User: What surface does this nanobody cover on its target, a nucleotidyltransferase from Cyanobacteriota?

Target: MSRDQQSIQDIWNAAQEILSFTAGMDYESLVSDRRTQVAVLYEILIIGEAANRLSPEFRSQRPTVPWKDIIGMRNIVVHQYDQVDTEVVWDVICQDIPELINLIQPLL

Starting nanobody: QLQLVESGGGLVQAGGSMRLSCAASGSSYFRVMGWHRQAPGKQRELVAAIDDGDTTYDDSVKGRFTISRDNTKNTVYLQMNSLKVEDTAVYYCARRPRLSSDWDYWGQGTQVTVSS

Co-folded model of the target and the binder:
């Protein structure tokens, strides 16, 4: 498996873990579950770092994928150094993760 | 429960300036925020967008309009200078998820009228 293909697999696996960790949860459940909050933030970091490791050639051959935005997801983690903003985390789970899965699945 | 509330619209003479504000009631950090406008009888069009400091503008407003964001107030601004009669429209603040091209939250709109 190439380095780029491993990075794609890492993005996919991290997104799937987020869905698994949060299955059946609502917002109030997430707010009260610090362990899940931290686990999701860890996976978001993995997604951004894995996308950043992709070669420029790999990314340029797939210009319809918003690579800059995927890489930028790691910035969410950096801004959580003091206290987790659960509204941001919930929004990522509900809005960004499903779209990320749709974007990455064809590349597996 | 994201809500977007625009303010700052009104009547202004051509050549004048106006600043629109869009206050978000939930977090808009790490999202693409944009200003759209709809003139009478025309389709709604994107005027300006801001994404983590990166800005984009419709060609008709480049050099005259500036979009900015104040994360401490959770507010997005549109500074409009050198206004023209054709800038008359209802202006809408909107948000989209970072990874989607679809705008999923919209404000109520604020009227901007530029008189000659």
């Amino acid at each position: 498996m190439s380095r780029d293909q491993q990075s794609i697999q890492d993005i996919w696996n991290a997104a799937q873990e987020i869905l698994s960790f949060t299955a059946g949860m609502d917002y109030e459940s997430l707010v009260s579950d610090r362990r899940t909050q931290v686990a999701v933030l860890y996976e978001i970091l993995i997604i951004g770092e894995a996308a950043n490791r992709l070669s420029p050639e790999f990314r340029s051959q797939r210009p319809t994928v918003p690579w800059k935005d995927i890489i930028g997801m790691r910035n969410i983690v950096v801004h959580q150094y003091d206290q987790v903003d659960t509204e941001v985390v919930w929004d990522v789970i509900c809005q960004d993760i499903p779209e990320l899965i749709n974007l990455i699945q064809p590349l597996l | 429960q994201l809500q977007l509330v625009e303010s700052g619209g009104g009547l202004v003479q051509a050549g004048g300036s106006m600043r629109l504000s869009c206050a978000a009631s939930g977090s808009s950090y790490f999202r693409v925020m944009g200003w759209h406008r709809q003139a009478p009888g025309k389709q709604r069009e994107l005027v300006a967008a801001i994404d983590d400091g990166d800005t984009t503008y419709d060609d008709s407003v480049k050099g005259r309009f500036t979009i900015s964001r104040d994360n401490t107030k959770n507010t997005v601004y549109l500074q409009m200078n050198s206004l023209k009669v054709e800038d008359t429209a209802v202006y809408y603040c909107a948000r989209r998820p970072r990874l989607s091209s679809d705008w999923d939250y919209w404000g109520q709109g604020t009227q901007v009228t530029v008189s000659s």

Reply: It covers a mostly helical surface, where acidic target residues such as Asp69, Asp91, Asp96 and Glu99 accompany nonpolar ones such as Ile70, Ile76 and Leu100. Numbering is sequential along each chain, without an antibody scheme, and every mutation is in the binder. All structures and binding effects here are computed predictions, not laboratory measurements.

User: What does p.Phe30Ile do in CDR1?

Reply: It scores below the starting design. Binder Phe30 rests against target Asn75, Ile76 and His79, whereas the variant has no reliable placement. A branched side chain may substitute poorly for the flat ring.

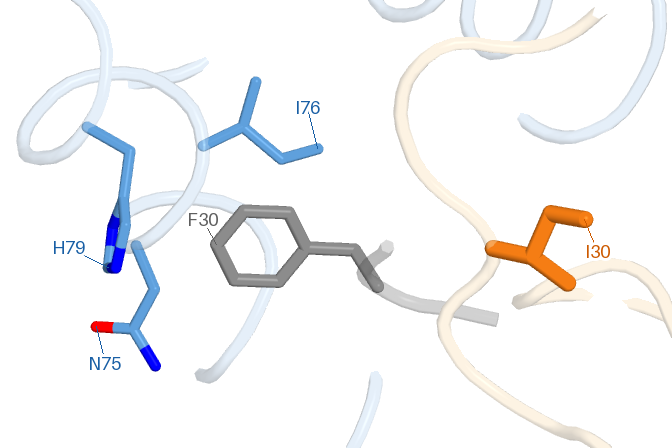
Mutation p.Phe30Ile overlaid on the earlier pose, with the old side chain gray, the new one orange, and target Asn75, Ile76 and His79 blue. The close-ups each come from a single predicted structure, whose polar contacts are dashed; some don't hold up in repeat predictions, and the text doesn't count them.

User: And p.Arg31Leu next door?

Reply: It is predicted to be very damaging. Binder Arg31 forms salt bridges with target Asp91 and Asp96, which leucine cannot make. That loss probably matters, although the variant's pose is uncertain.

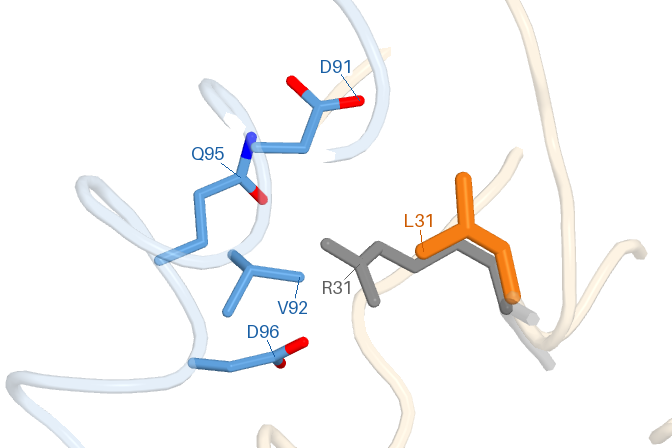
Mutation p.Arg31Leu with target Asp91, Val92, Gln95 and Asp96.

User: How about p.Arg95Trp in CDR3?

Reply: This variant is inferior by the score. Binder Arg95 also pairs with target Asp91, and tryptophan replaces its charge with bulk. The new contacts cannot be assigned with confidence.

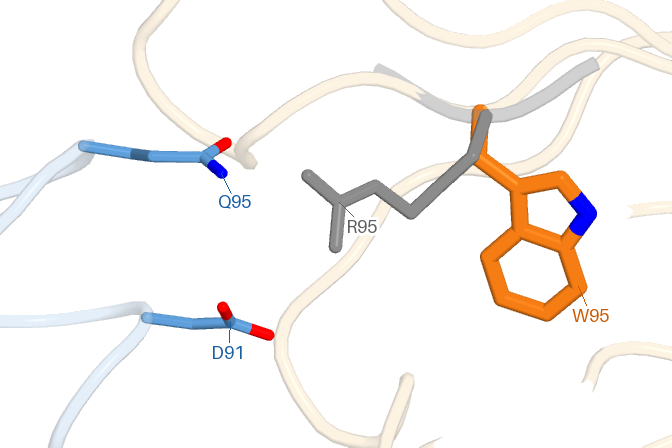
Mutation p.Arg95Trp with target Asp91 and Gln95.

User: What if p.Tyr29Asn in CDR1 accompanies p.Leu99Tyr in CDR3?

Reply: The pair scores far below the start, which remains the running best. Binder Tyr29 hydrogen-bonds to target His79, while binder Leu99 nestles against target residues including Ile70 and Leu100. The variant lacks a dependable pose, and either mutation could be responsible.

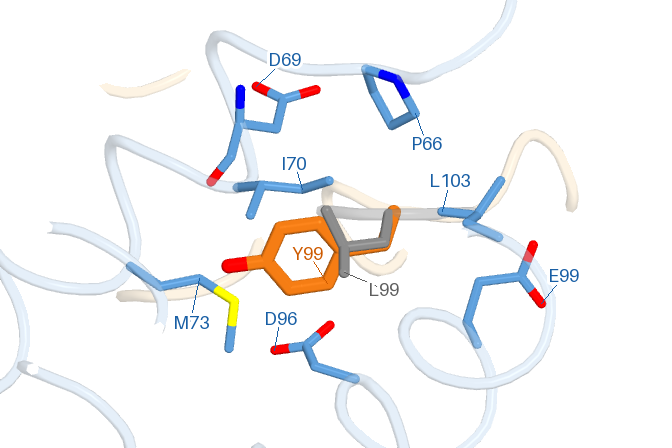
Mutation p.Leu99Tyr overlaid on the earlier pose, near target Ile70, Met73 and Leu103.

User: What about p.Tyr29Arg alone?

Reply: It is predicted to improve binding and becomes the running best. Arginine still lies against target His79, without tyrosine's hydrogen bond. Elsewhere, hydrogen bonds appear from binder Asp52 to target Asn75, and from the backbone of binder Arg98 and Leu99 to target Asp96. Extra positive charge may suit this acidic surface.

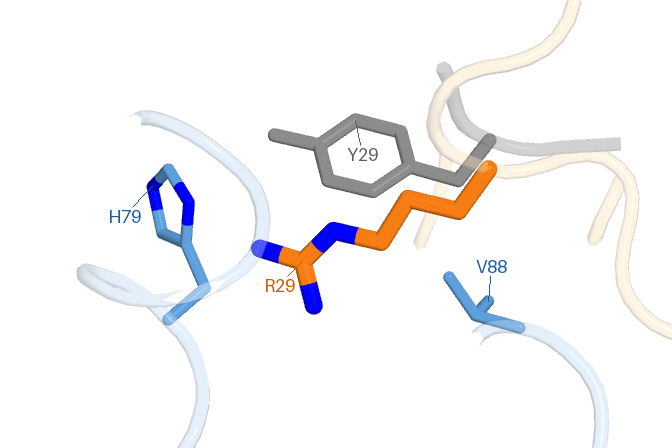
Mutation p.Tyr29Arg with target His79 and Val88.

User: On that background, what do p.Gly26Tyr in CDR1 and p.Arg98Leu in CDR3 do?

Reply: Together they score above the running best, and both are kept. Tyrosine leans on target Glu87, which glycine only grazes. Leucine gives up the salt bridge to target Asp69 but still touches it and keeps the backbone bond to target Asp96. Binder Ser27 and Asp52 lose hydrogen bonds. Better packing may outweigh these losses, but this variant cannot separate the mutations.

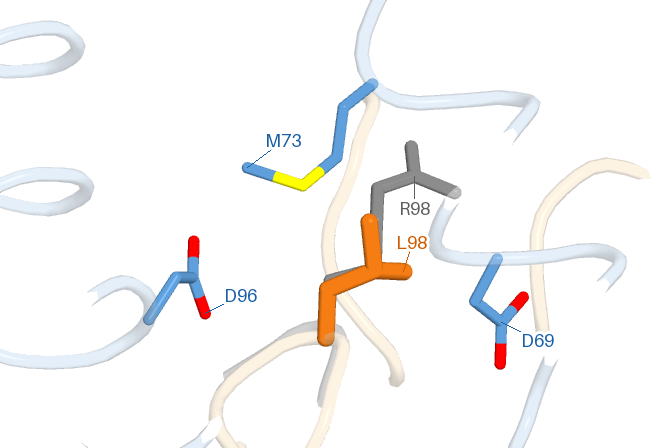
Mutation p.Arg98Leu with target Asp69, Met73 and Asp96.

User: How does p.Arg31Leu fare now?

Reply: It is predicted to impair binding again. Leucine hardly reaches target Asp91, and the salt bridges to Asp91 and Asp96 vanish. Gains elsewhere, including binder Tyr26 against target Val88, apparently fail to compensate.

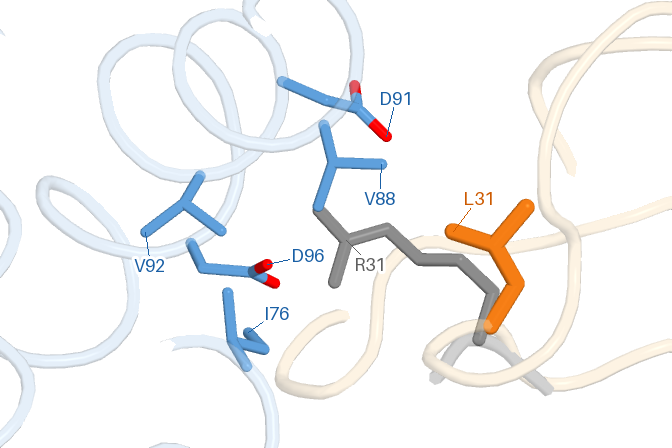
Mutation p.Arg31Leu with target Ile76, Val88, Asp91 and Asp96.

User: And p.Asp51Asn in CDR2 with p.Ser101Lys in CDR3?

Reply: The combination is predicted to be advantageous and is carried forward. Binder Asp51 sits near the similarly charged target Asp69, whereas asparagine hydrogen-bonds to it. Binder position 101 makes no lasting contact either way. Relief of repulsion is plausible, but lysine's charge could also help from a distance.

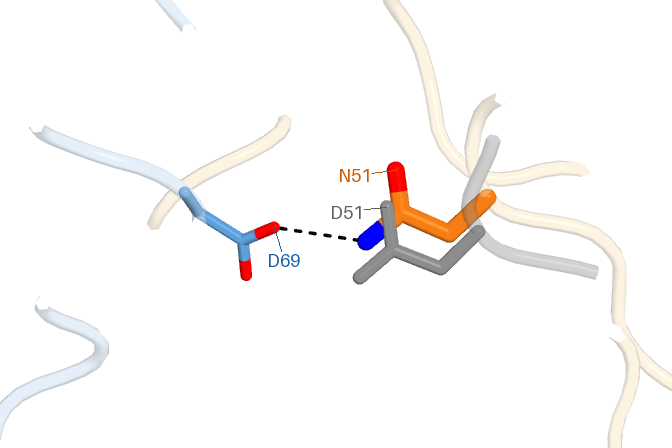
Mutation p.Asp51Asn with target Asp69.

User: What happens with p.Arg31Asp?

Reply: It scores far below the running best. The salt bridges give way to a negative charge beside target Asp91, probably turning attraction into repulsion.

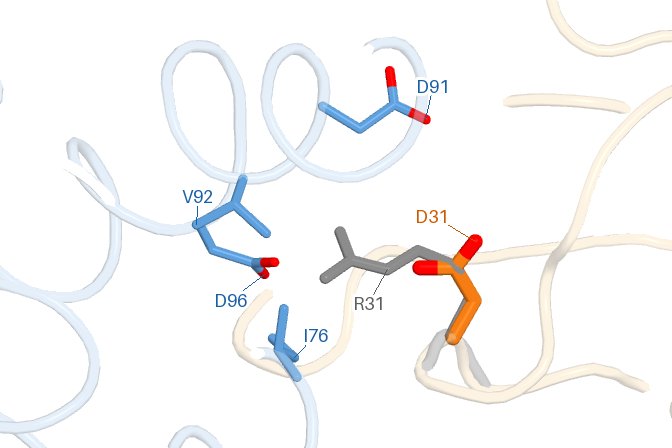
Mutation p.Arg31Asp with target Ile76, Asp91, Val92 and Asp96.

User: What about the reversion p.Tyr26Gly?

Reply: It is predicted to be tolerated, scoring about level, and the running best keeps tyrosine. Contact with target Glu87 fades, while binder Ser27 gains a hydrogen bond to target Asp85. The ring seems dispensable here, hinting that p.Arg98Leu matters more in the earlier pair.

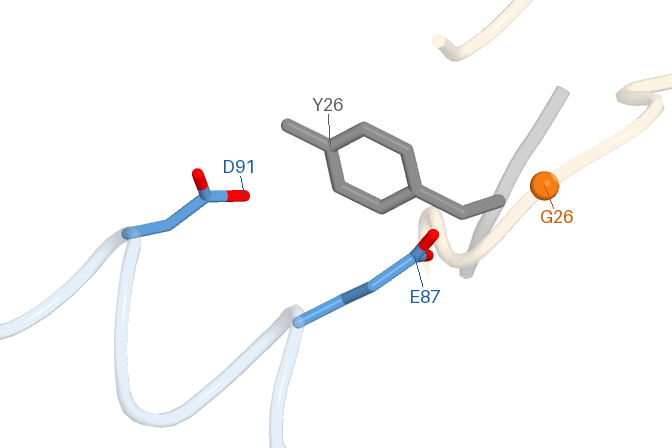
Mutation p.Tyr26Gly with target Glu87 and Asp91.

User: How do p.Leu99Trp and p.Ser100Asn fare in CDR3?

Reply: They are far inferior by the score. Tryptophan keeps leucine's neighbors and also reaches target Pro66, Met73 and Leu103, while asparagine, like serine, only brushes target Glu99. Binder Pro97 loses contact with target Gln95. The larger ring might displace the loop, but the contacts do not clearly explain so large a drop.

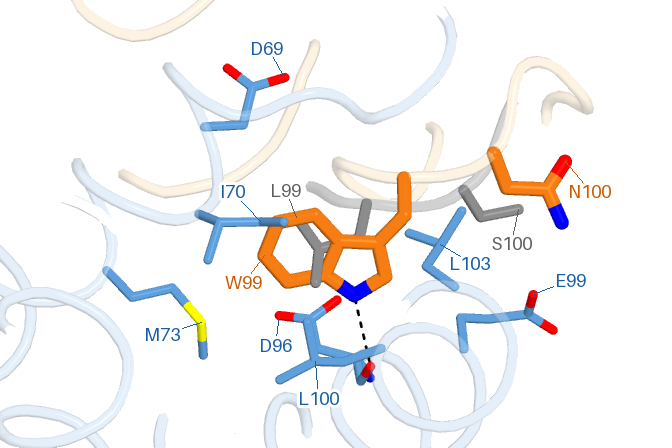
Mutations p.Leu99Trp and p.Ser100Asn with target Ile70, Met73, Glu99 and Leu103.

User: And p.Phe30Tyr with p.Leu98Tyr?

Reply: This pair is predicted to impair binding greatly. Binder Tyr30 retains target His79 but trades Asn75 and Ile76 for Val88. Binder Tyr98 keeps leucine's contacts and adds target Gly72 and Met73. The hydroxyls may be hard to accommodate, though neither mutation can be blamed alone.

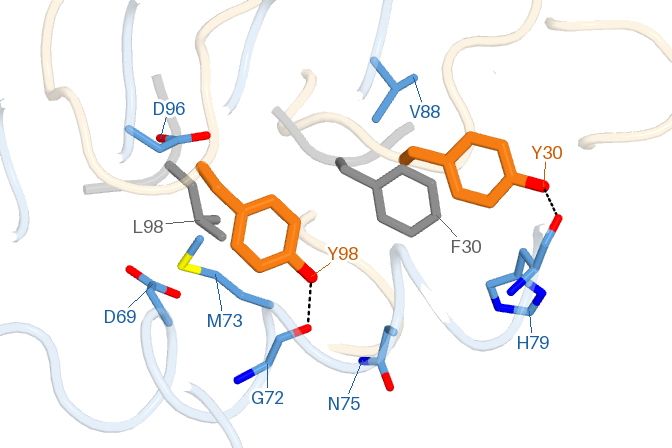
Mutations p.Phe30Tyr and p.Leu98Tyr with target Gly72, Met73, His79 and Val88.

User: What about p.Arg31His with p.Ser100Thr?

Reply: The variant scores below the running best. Histidine offers a hydrogen bond to target Asp91 in place of arginine's salt bridges, while threonine makes fuller contact with target Glu99. The shorter, mostly neutral histidine is the likelier cause, given the other replacements there.

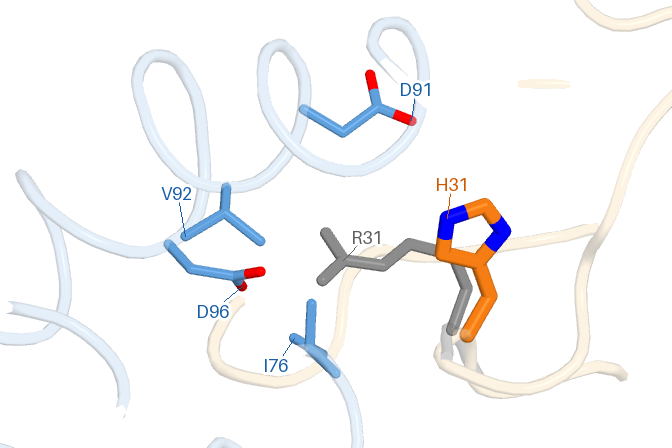
Mutation p.Arg31His with target Ile76, Asp91, Val92 and Asp96.

User: What does p.Pro97Arg do in CDR3?

Reply: It is superior by the score and becomes the running best. Proline simply rests on target Gln95, whereas arginine hydrogen-bonds to its side chain and backbone and forms a salt bridge with target Glu99. Binder Leu99 also reaches target Pro66 and Leu103. These gains seem to outweigh losing the bonds from binder Asn51, Asp54 and Leu98 to target Asp69, Lys68 and Asp96, respectively.

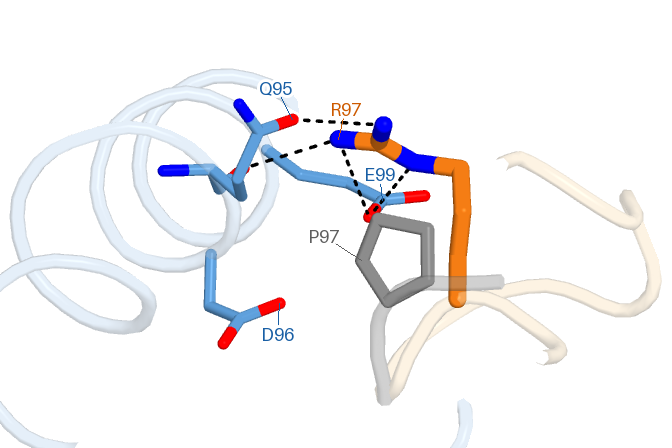
Mutation p.Pro97Arg with target Gln95, Asp96 and Glu99.

User: With that arginine present, how do p.Phe30Tyr and p.Leu98Tyr fare?

Reply: They are again predicted to be very damaging. In the running best, binder Phe30 holds its original patch, and binder Leu98 lies against target Met73 and Asp96. The variant cannot be placed reliably, so the cause stays unclear.

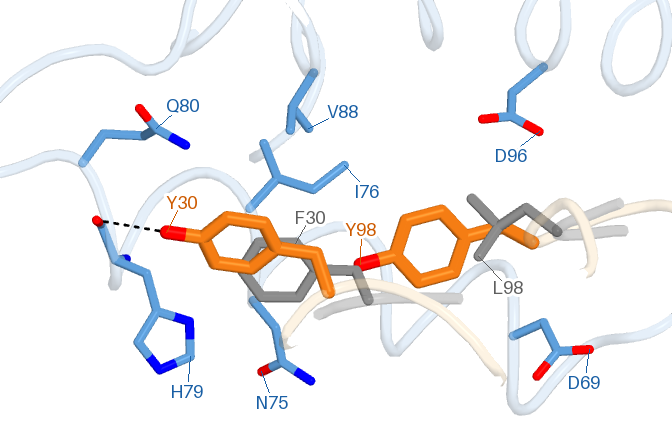
Mutations p.Phe30Tyr and p.Leu98Tyr with target Asp69, Ile76, His79 and Asp96.

User: And p.Ser28Ile in CDR1?

Reply: It scores far below the running best. Neither side chain touches the target consistently, yet binder Tyr26 loses a hydrogen bond to target Asp91, and binder Arg97 loses its bonds to target Glu99 and the Gln95 backbone. An indirect effect on loop shape is possible.

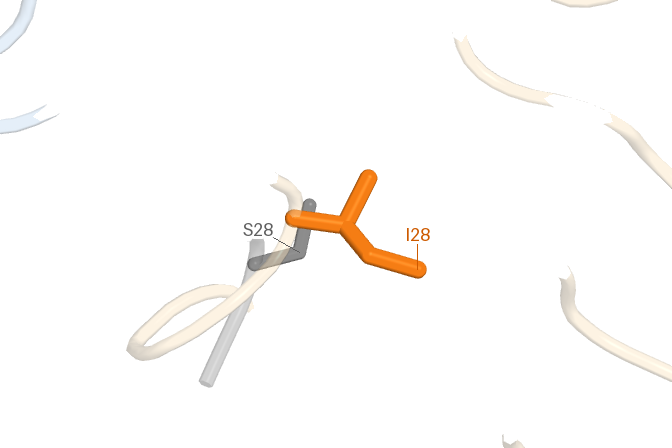
Mutation p.Ser28Ile, with no target residue near enough to draw.

User: Which design is best overall?

Reply: The one carrying p.Gly26Tyr, p.Tyr29Arg, p.Asp51Asn, p.Pro97Arg, p.Arg98Leu and p.Ser101Lys scores far above the start, with moderate confidence in its predicted interface.

Final nanobody: QLQLVESGGGLVQAGGSMRLSCAASYSSRFRVMGWHRQAPGKQRELVAAINDGDTTYDDSVKGRFTISRDNTKNTVYLQMNSLKVEDTAVYYCARRRLLSKDWDYWGQGTQVTVSS

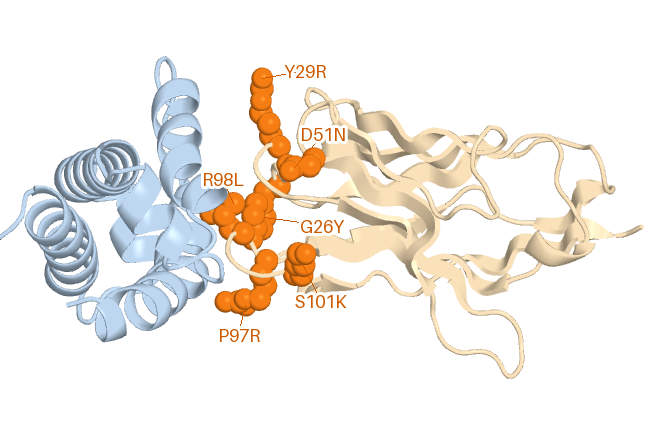
The final complex, with the target pale blue, the binder pale orange and the changed side chains as orange spheres.

User: What does this target want from a binder?

Reply: The predictions favor arginines facing its acids: binder Arg31 at target Asp91 and Asp96, binder Arg95 at target Asp91, and binder Arg97 at target Glu99. Arginine also suits binder position 29, beside target His79. For packing, they favor binder Phe30 against target Ile76 and His79, and binder Leu98 and Leu99 around target Met73, Ile70 and Leu100. Support for those leucines, and for a neutral residue at binder position 51, comes only from paired mutations.

They disfavor replacing binder Arg31, particularly with an acid, as well as tryptophan at binder position 95 and isoleucine at 28 or 30. Larger aromatics at binder positions 30, 98 and 99 also look best avoided, since every pair containing one scores far lower, even when it adds contacts.